Side-chain substitutions in a minibinder for a HEAT repeat protein

The target was a HEAT repeat-containing protein from Actinoplanes.

Target sequence: MTTPEDILATTAWGDLEDAYGSAEDLPGLLQPLLNGETAGFAAAMHTLTWNLTHQGNLYSATLPAARYVVAVLTDPRTKAGKAAMLSWLNVLAGSAIEFEEFDNEPDADAVREAIPSFYPAVAANFEHPNPVVRVAARRAALTMLDRPGLEHERAAAAPHLLAEPELLTDSEQGVVRAAVAGWEA

Starting binder sequence: MSAKEIKKFIFREFKRTFYESLDKAYKNGKLTAEDFVEELSKFTFLRYALRRVVKKLLKKEEK

The predicted pose of the binder on its target:
Amino acid sequence: MTTPEDILATTAWGDLEDAYGSAEDLPGLLQPLLNGETAGFAAAMHTLTWNLTHQGNLYSATLPAARYVVAVLTDPRTKAGKAAMLSWLNVLAGSAIEFEEFDNEPDADAVREAIPSFYPAVAANFEHPNPVVRVAARRAALTMLDRPGLEHERAAAAPHLLAEPELLTDSEQGVVRAAVAGWEA
Amino acid sequence: MSAKEIKKFIFREFKRTFYESLDKAYKNGKLTAEDFVEELSKFTFLRYALRRVVKKLLKKEEK
Repeated sequence: MTTPEDILATTAWGDLEDAYGSAEDLPGLLQPLLNGETAGFAAAMHTLTWNLTHQGNLYSATLPAARYVVAVLTDPRTKAGKAAMLSWLNVLAGSAIEFEEFDNEPDADAVREAIPSFYPAVAANFEHPNPVVRVAARRAALTMLDRPGLEHERAAAAPHLLAEPELLTDSEQGVVRAAVAGWEA
Repeated sequence: MSAKEIKKFIFREFKRTFYESLDKAYKNGKLTAEDFVEELSKFTFLRYALRRVVKKLLKKEEK
């Protein structure tokens, strides 16, 4: 039962790096995700995107930051911002999977291996009352479900991924159908 | 150029162009940080579709 605060406090951020160097300052920059405060939330989302998934690259601070985001998503105090955080987890997972084809990418490997641990927080939002959150969750889930360790989740997820196709573009609908069809073959 | 190198080049070029366009819109105040990450999230779907196209083009070299 690791709280978002525990993750920030117990991670040795000074031993880690982001896109710009030492990650020592990240706890203070990321903390506003937890409170859902509008004033700090946008800046924290910028930090996630630019410092930790910069142009699709991943860093040694990225996995602990992802664990913080997952903890925030599941914390009952979180009332807003879930669509953005789910969208970031999708970007993160996609980047980590892209690096599977390349050797000597330990930061991407670490994130990719952790993807099954992110998935429950994503799937919990499949039926969120806000359609923007549902779509973000379903996009992230689609990306993650190709991973080893999540094959058993595919059958339960498929109806959610195929639901409400009108919330997706025609191109996205095709991507979802192709993925689900590939799992059933 | 190998299938891996072609795929890497295609993803790198699409990724760079997409990030640059979004970054410009963000810096000009046309996107929030939340909008920025949402648009990047949609890029993952585009990347998935592109992988399928690349595999078709290079089917002799893929298993």

All structures and binding outcomes below were predicted from models of the two proteins in complex, and none was measured.

The first mutant carried A49L in the binder's second helix, where alanine only grazed target V175. Its predicted affinity stood level with that of the parent, the best design so far, and the substitution was not kept. Leucine rested more fully against V175, but the added nonpolar contact apparently counted for little.

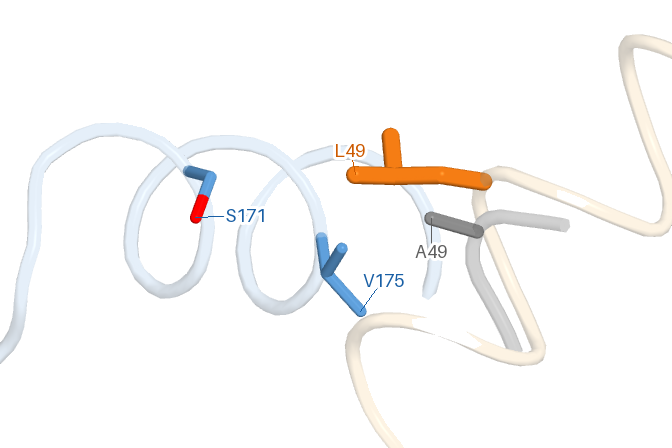
A49L beside target S171 and V175, with the old side chain in gray, the new one in orange and target residues in blue. Throughout, dashed lines are the polar contacts of just the one model drawn; the discussion ignores those that don't recur across predictions.

The next mutant combined V37W and T44N. Binder V37 had nestled among target M45, A84, S87 and W88, while T44 lay against target N90 and T143. Predicted binding was weaker than the parent's, and the pair was dropped. The mutant could not be placed reliably on the target. Tryptophan may have been too bulky for a site that held valine, although the two substitutions could not be judged separately.

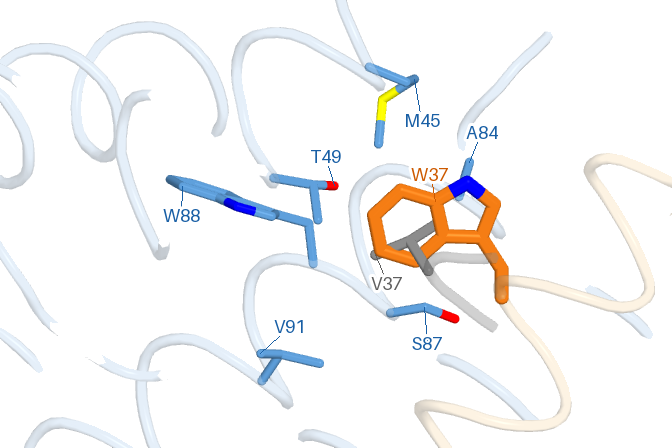
V37W with target M45, A84, S87 and W88.

F45I replaced a binder phenylalanine that touched target R139, L142, E172, V175 and V176. Relative to the parent, modelled binding improved greatly, and this mutant became the new parent. Isoleucine kept those neighbors except V176, and binder Y48 gained contact with target L142. The compact, branched side chain probably fitted this partly nonpolar patch better than a broad ring, letting the helix settle against it.

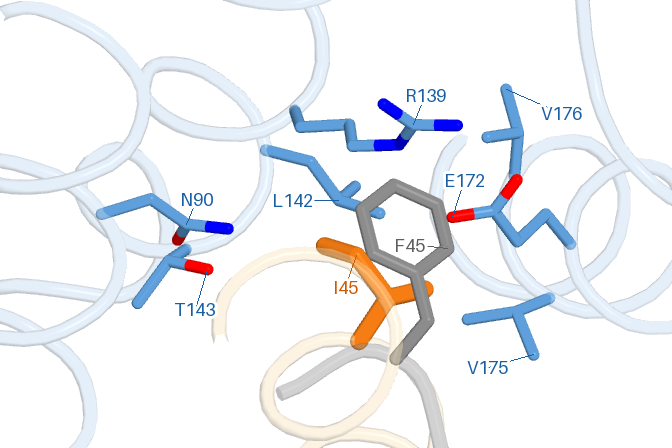
F45I among target R139, L142, E172, V175 and V176.

L58I altered a residue near the binder's C-terminus that had no lasting contact with the target. Mutant and parent were predicted to bind about equally, so leucine stayed. Isoleucine made no lasting contact either, as might be expected of a conservative exchange at the margin of an interface.

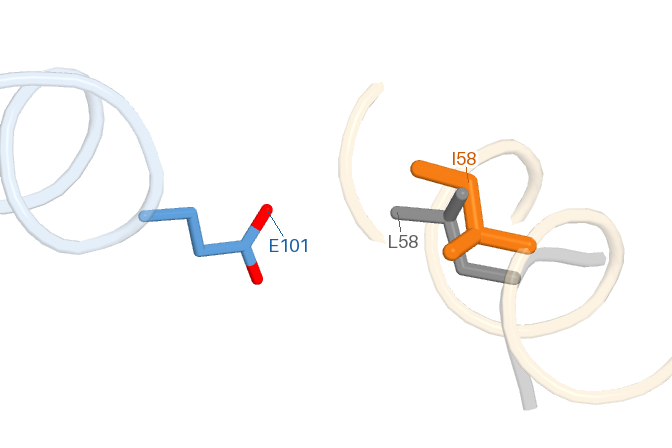
L58I near target E101.

Y19S changed a tyrosine in the binder's first helix that leaned on target Q55. The computed verdict was a loss, and the parent was retained. Serine had no consistent partner on the target. Binder K15 picked up target G56, but binder L40 lost target V91. Serine was probably too short to reach the loop that the ring had covered.

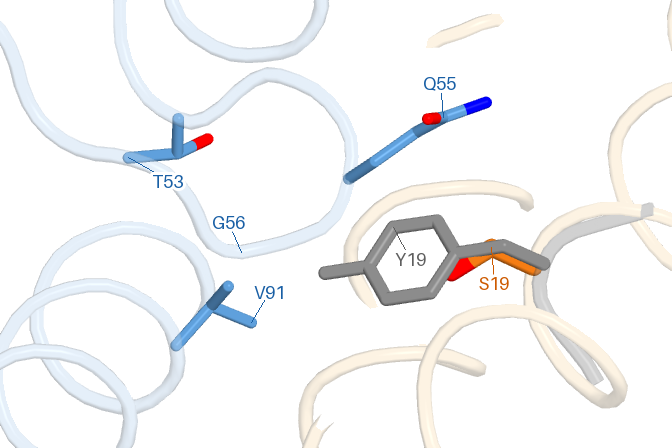
Y19S with target T53, Q55, G56 and V91.

T44N was then paired with L46N. In the parent, T44 sat against target N90 and L46 brushed target S171. The likely result was far worse binding, and neither substitution was kept. N44 hydrogen-bonded to N90, including its backbone, while N46 stayed just within reach of S171. Elsewhere, binder I45, R51 and R52 lost their respective contacts with target R139, E98 and D146. The new hydrogen bonds may not have repaid those losses, or the cost of placing asparagine, a poor helix former, in this helix.

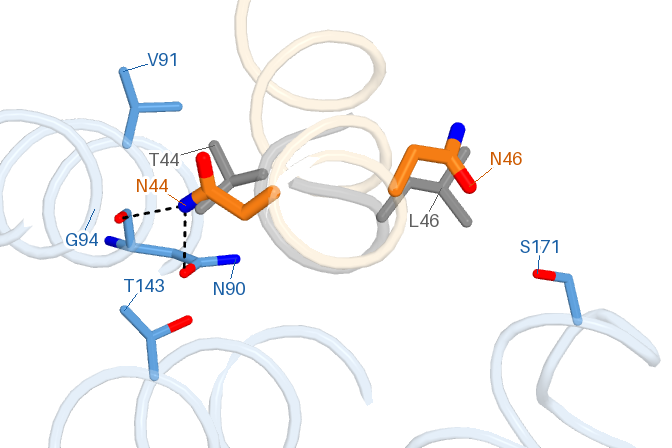
T44N and L46N with target N90, T143 and S171.

R52M replaced a binder arginine that formed a salt bridge with target D146. Predicted affinity fell below the parent's, so arginine remained. Methionine only skimmed target A178 and A179, and binder R51 lost touch with target E98. Such light nonpolar contact was apparently a poor exchange for a charge pair.

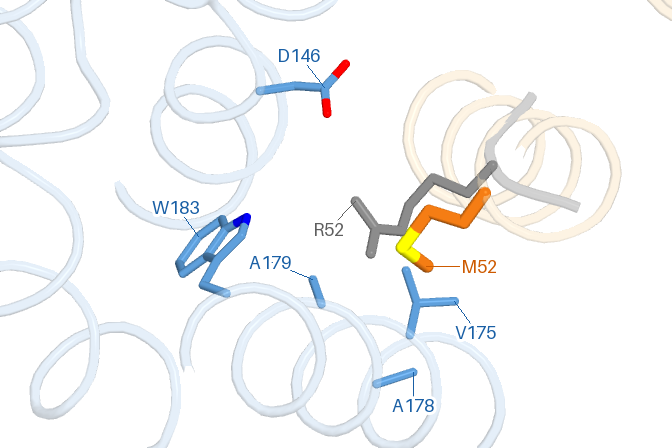
R52M near target D146, A178 and A179.

Y26V changed a binder tyrosine that hydrogen-bonded to target H46 and lay against both H46 and W50. Compared with the parent, the mutant was far weaker in the prediction and was discarded. Valine held neither residue, and new contacts from binder K8 to target E105 and from binder R16 to target Q55 did not compensate. Tyrosine probably suited the site because it offered both a flat face for the target's rings and a polar tip for the histidine.

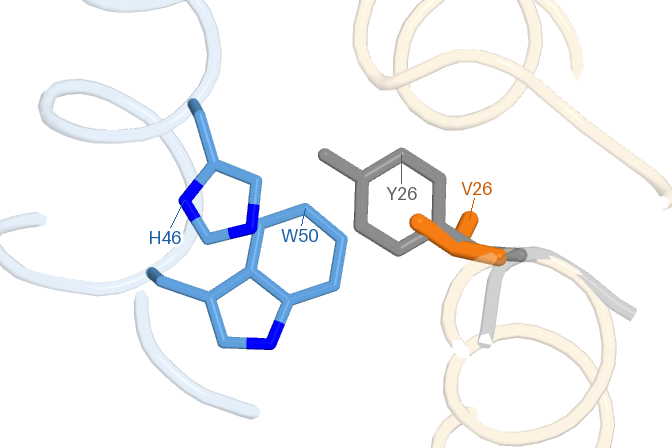
Y26V opposite target H46 and W50.

F11M replaced a binder phenylalanine that made only glancing contact with target E98. Modelled binding improved, and the mutant became the parent. Methionine settled against target E98, F99 and F102. Binder R51 also gained a hydrogen bond to the backbone of target I97 and a salt bridge with target E100, and binder K42 reached target E172. A flexible nonpolar chain could probably follow the aromatic surface around F99 and F102 where a rigid ring could not.

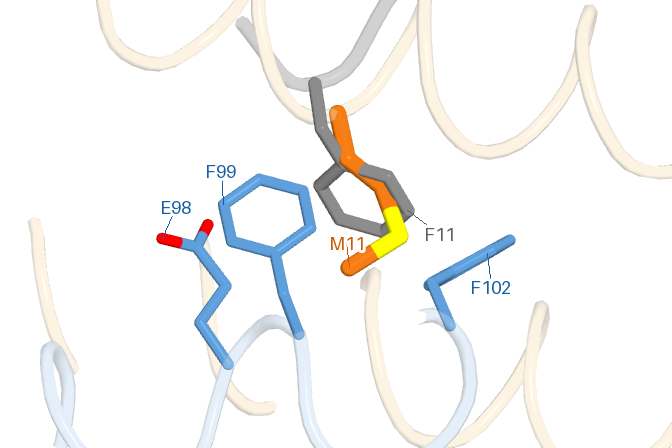
F11M with target E98, F99 and F102.

The following mutant joined K4M with R47Y. Binder K4 had rested on target F102, and R47 had formed a salt bridge with target E98. Of mutant and parent, the mutant was expected to bind more weakly, and it was set aside. M4 found no stable contact, while Y47 touched and hydrogen-bonded to E98 without pairing its charge. Binder K8 lost target F99 and D103, and binder M11 lost E98. Removing positive charge near this acidic stretch plausibly hurt, though neither substitution was tested alone.

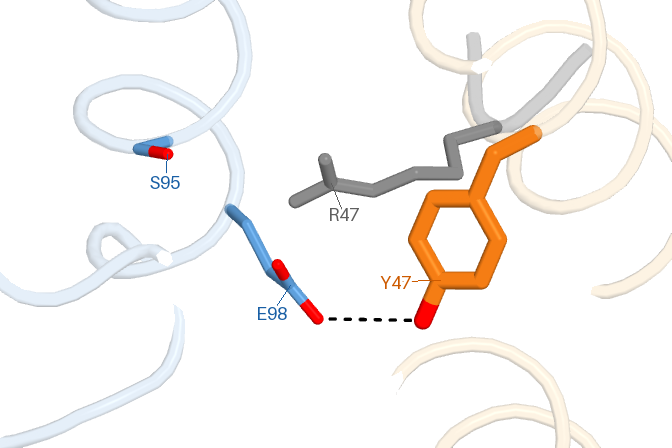
R47Y beside target S95 and E98.

K42E reversed the charge of a binder lysine that touched target R139 and E172, lying close to the like charge of the arginine. The prediction was a loss, so lysine stayed. Glutamate still touched R139 but now lay near the negative charge of E172. With both charges present on the target, the reversal may simply have traded one repulsion for another.

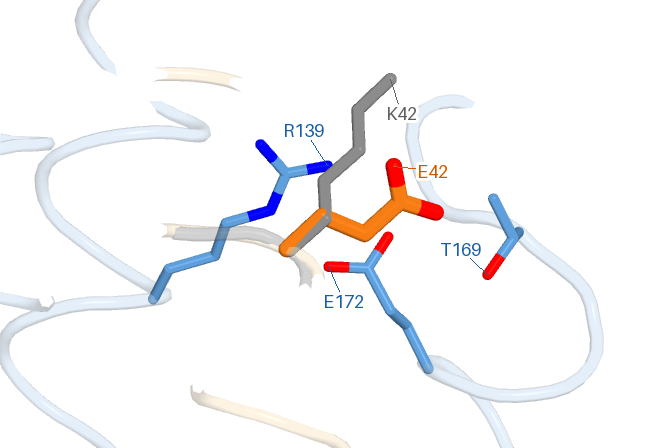
K42E with target R139 and E172.

Y19K returned to binder Y19, which in this parent covered target Q55 and G56 and hydrogen-bonded to the G56 backbone. Binding was likely to be far worse, and the substitution was rejected. Lysine merely brushed Q55. The salt bridge from binder K8 to target D103 and the hydrogen bond from binder D23 to Q55 also disappeared. Length alone apparently could not replace the ring and its hydroxyl.

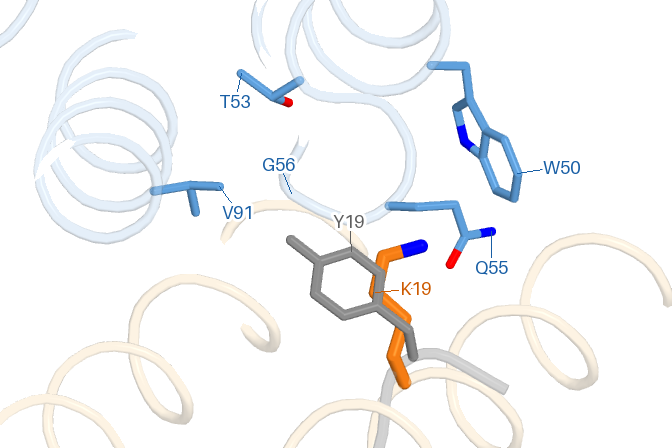
Y19K near target W50, Q55 and G56.

Y19H put a different ring at the same binder position, against the same target loop. Predicted affinity stood far below that of the parent, which was retained. Histidine kept contact with Q55 but lost G56 and the backbone hydrogen bond. Binder K7 gained a salt bridge with target E101, while binder K4 and K8 lost contacts with target F99, F102 and D103. Taken with serine and lysine, this suggested that the site favored tyrosine's particular combination of ring size and reach.

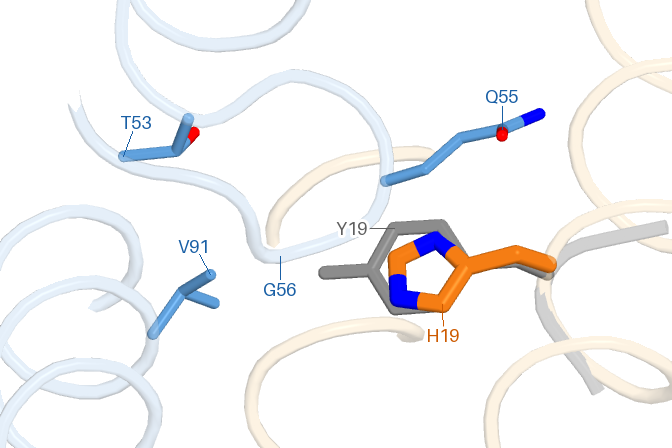
Y19H with target T53, Q55 and G56.

Y48H replaced a binder tyrosine that spread across target L142, T143, D146, V175 and A179. Mutant and parent were equivalent in the prediction, and tyrosine was kept. Histidine touched target I97, T143 and D146 and hydrogen-bonded to D146, while binder R51 lost its hydrogen bond to the I97 backbone. The new interactions may have roughly balanced those given up.

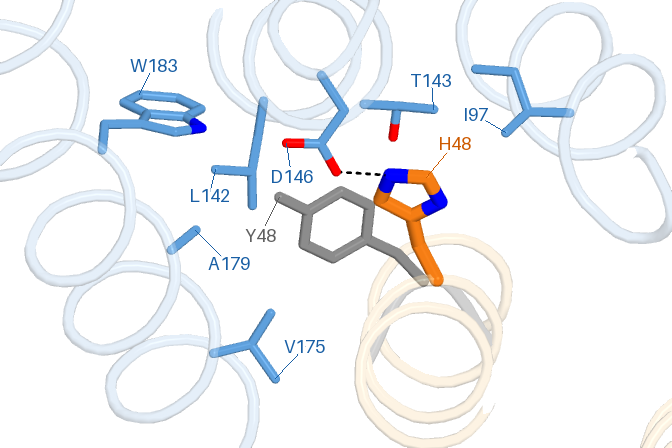
Y48H among target I97, L142, T143, D146 and V175.

E38R and S41W were introduced together. Binder E38 lightly touched target S87 and R139, whereas S41 sat against S87 and hydrogen-bonded to target N90, partly through backbone. Relative to the parent, modelled binding deteriorated sharply, and both were discarded. No dependable binding arrangement emerged. Tryptophan may have crowded the close approach to N90, and arginine may have been repelled by R139, but their effects were not separated.

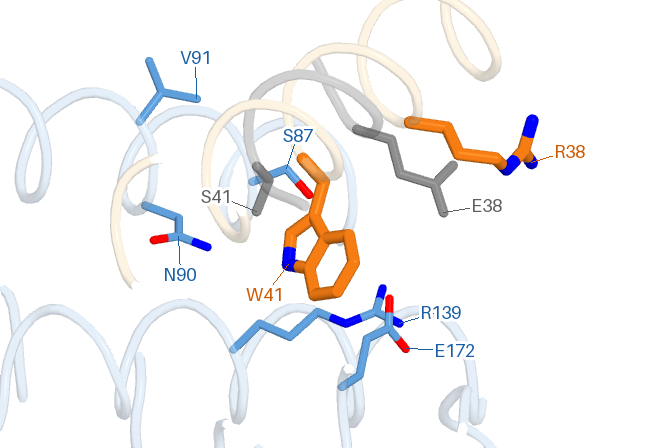
S41W and E38R with target S87, N90 and R139.

Another mutant combined K15R and A33D. Binder K15 had formed a salt bridge with target E98, and A33 had lain against target A42 and H46. The mutant was predicted to bind more tightly and became the parent. R15 preserved the salt bridge, touched target G56 and hydrogen-bonded to the backbone of Q55 and G56. D33 kept alanine's neighbors and added a hydrogen bond to H46, while binder K27 gained contact with target W50. Both new side chains added polar bonds without surrendering existing contacts, which probably helped, although neither could be credited alone.

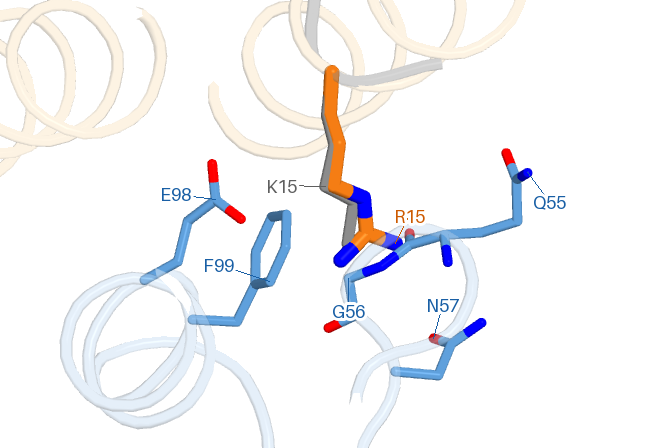
K15R with target Q55, G56 and E98.

V37L lengthened the binder valine that lay among target M45, T49, A84, S87 and W88. The computed verdict was neutral, and valine remained. Leucine kept A84, S87 and W88 but not M45 or T49. Binder R15 and T44 gained target N57 and V91, respectively, while binder Y26 and K27 lost target H46 and W50. The site seemed to absorb a slightly larger side chain through offsetting adjustments.

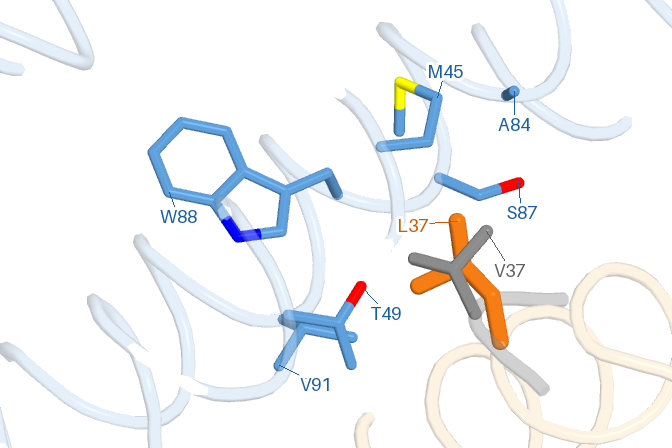
V37L among target M45, T49, A84, S87 and W88.

K42E was also tried with Y48L. In this parent, binder K42 touched target R139, while Y48 covered target L142, T143, D146, V175 and A179 and hydrogen-bonded to D146. The likely result was no change in binding, and the pair was not adopted. E42 touched R139 and E172, again near a like charge, and L48 shifted to target G94 and I97. Binder R15 lost its salt bridge with target E98, but binder R51 no longer lay near the positive target R147. The contacts did not clearly explain why K42E, unfavorable alone in an earlier parent, was tolerated here.

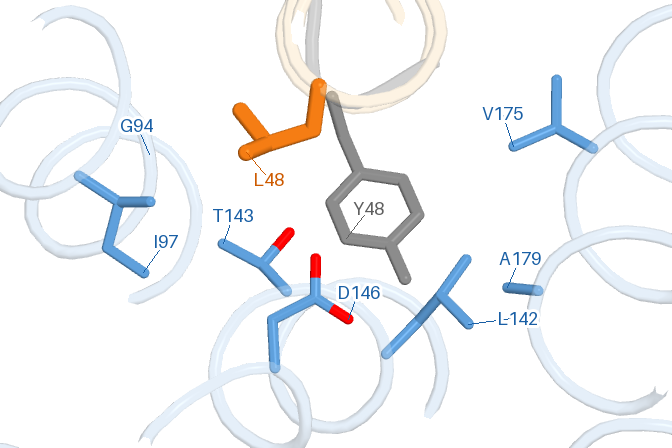
Y48L with target G94, I97, L142, D146 and V175.

The best design overall carried F11M, K15R, A33D and F45I. It was predicted to bind far better than the starting design, with a confidently modelled interface.

Final binder sequence: MSAKEIKKFIMREFRRTFYESLDKAYKNGKLTDEDFVEELSKFTILRYALRRVVKKLLKKEEK

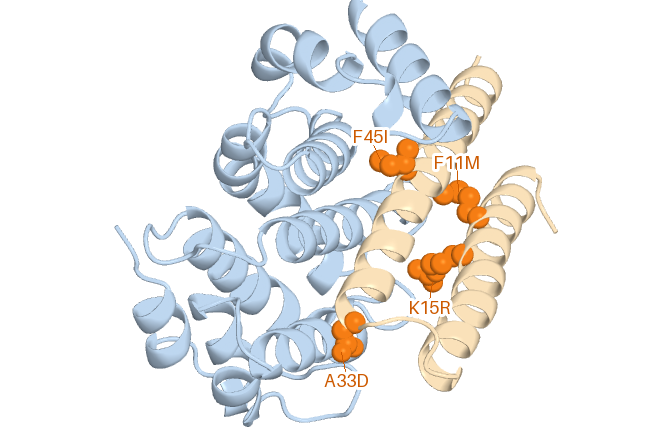
The final complex, with the target in pale blue, the binder in pale orange and the side chains that differ from the start as orange spheres.

For this target, the predictions favored tyrosine at binder position 19, against the Q55 and G56 loop, and at position 26, against H46 and W50. They favored compact isoleucine at binder position 45, beside target L142 and V175, and flexible methionine at position 11, beside target F99 and F102. Valine or leucine suited position 37, next to target W88. Arginine at binder position 52 paired with target D146, and arginine at 15 together with aspartate at 33 supplied bonds to target E98, the Q55 and G56 backbone, and H46. Binder positions 48, 49 and 58 tolerated the changes tried.

The predictions argued against replacing Y19 or Y26, removing the charge of R52, or reversing that of K42 on its own. Less certainly, because the evidence came from paired substitutions, they also disfavored tryptophan at binder position 37 or 41, asparagine at 44 and 46, and the loss of positive side chains facing the target's acidic stretch from E98 to D103.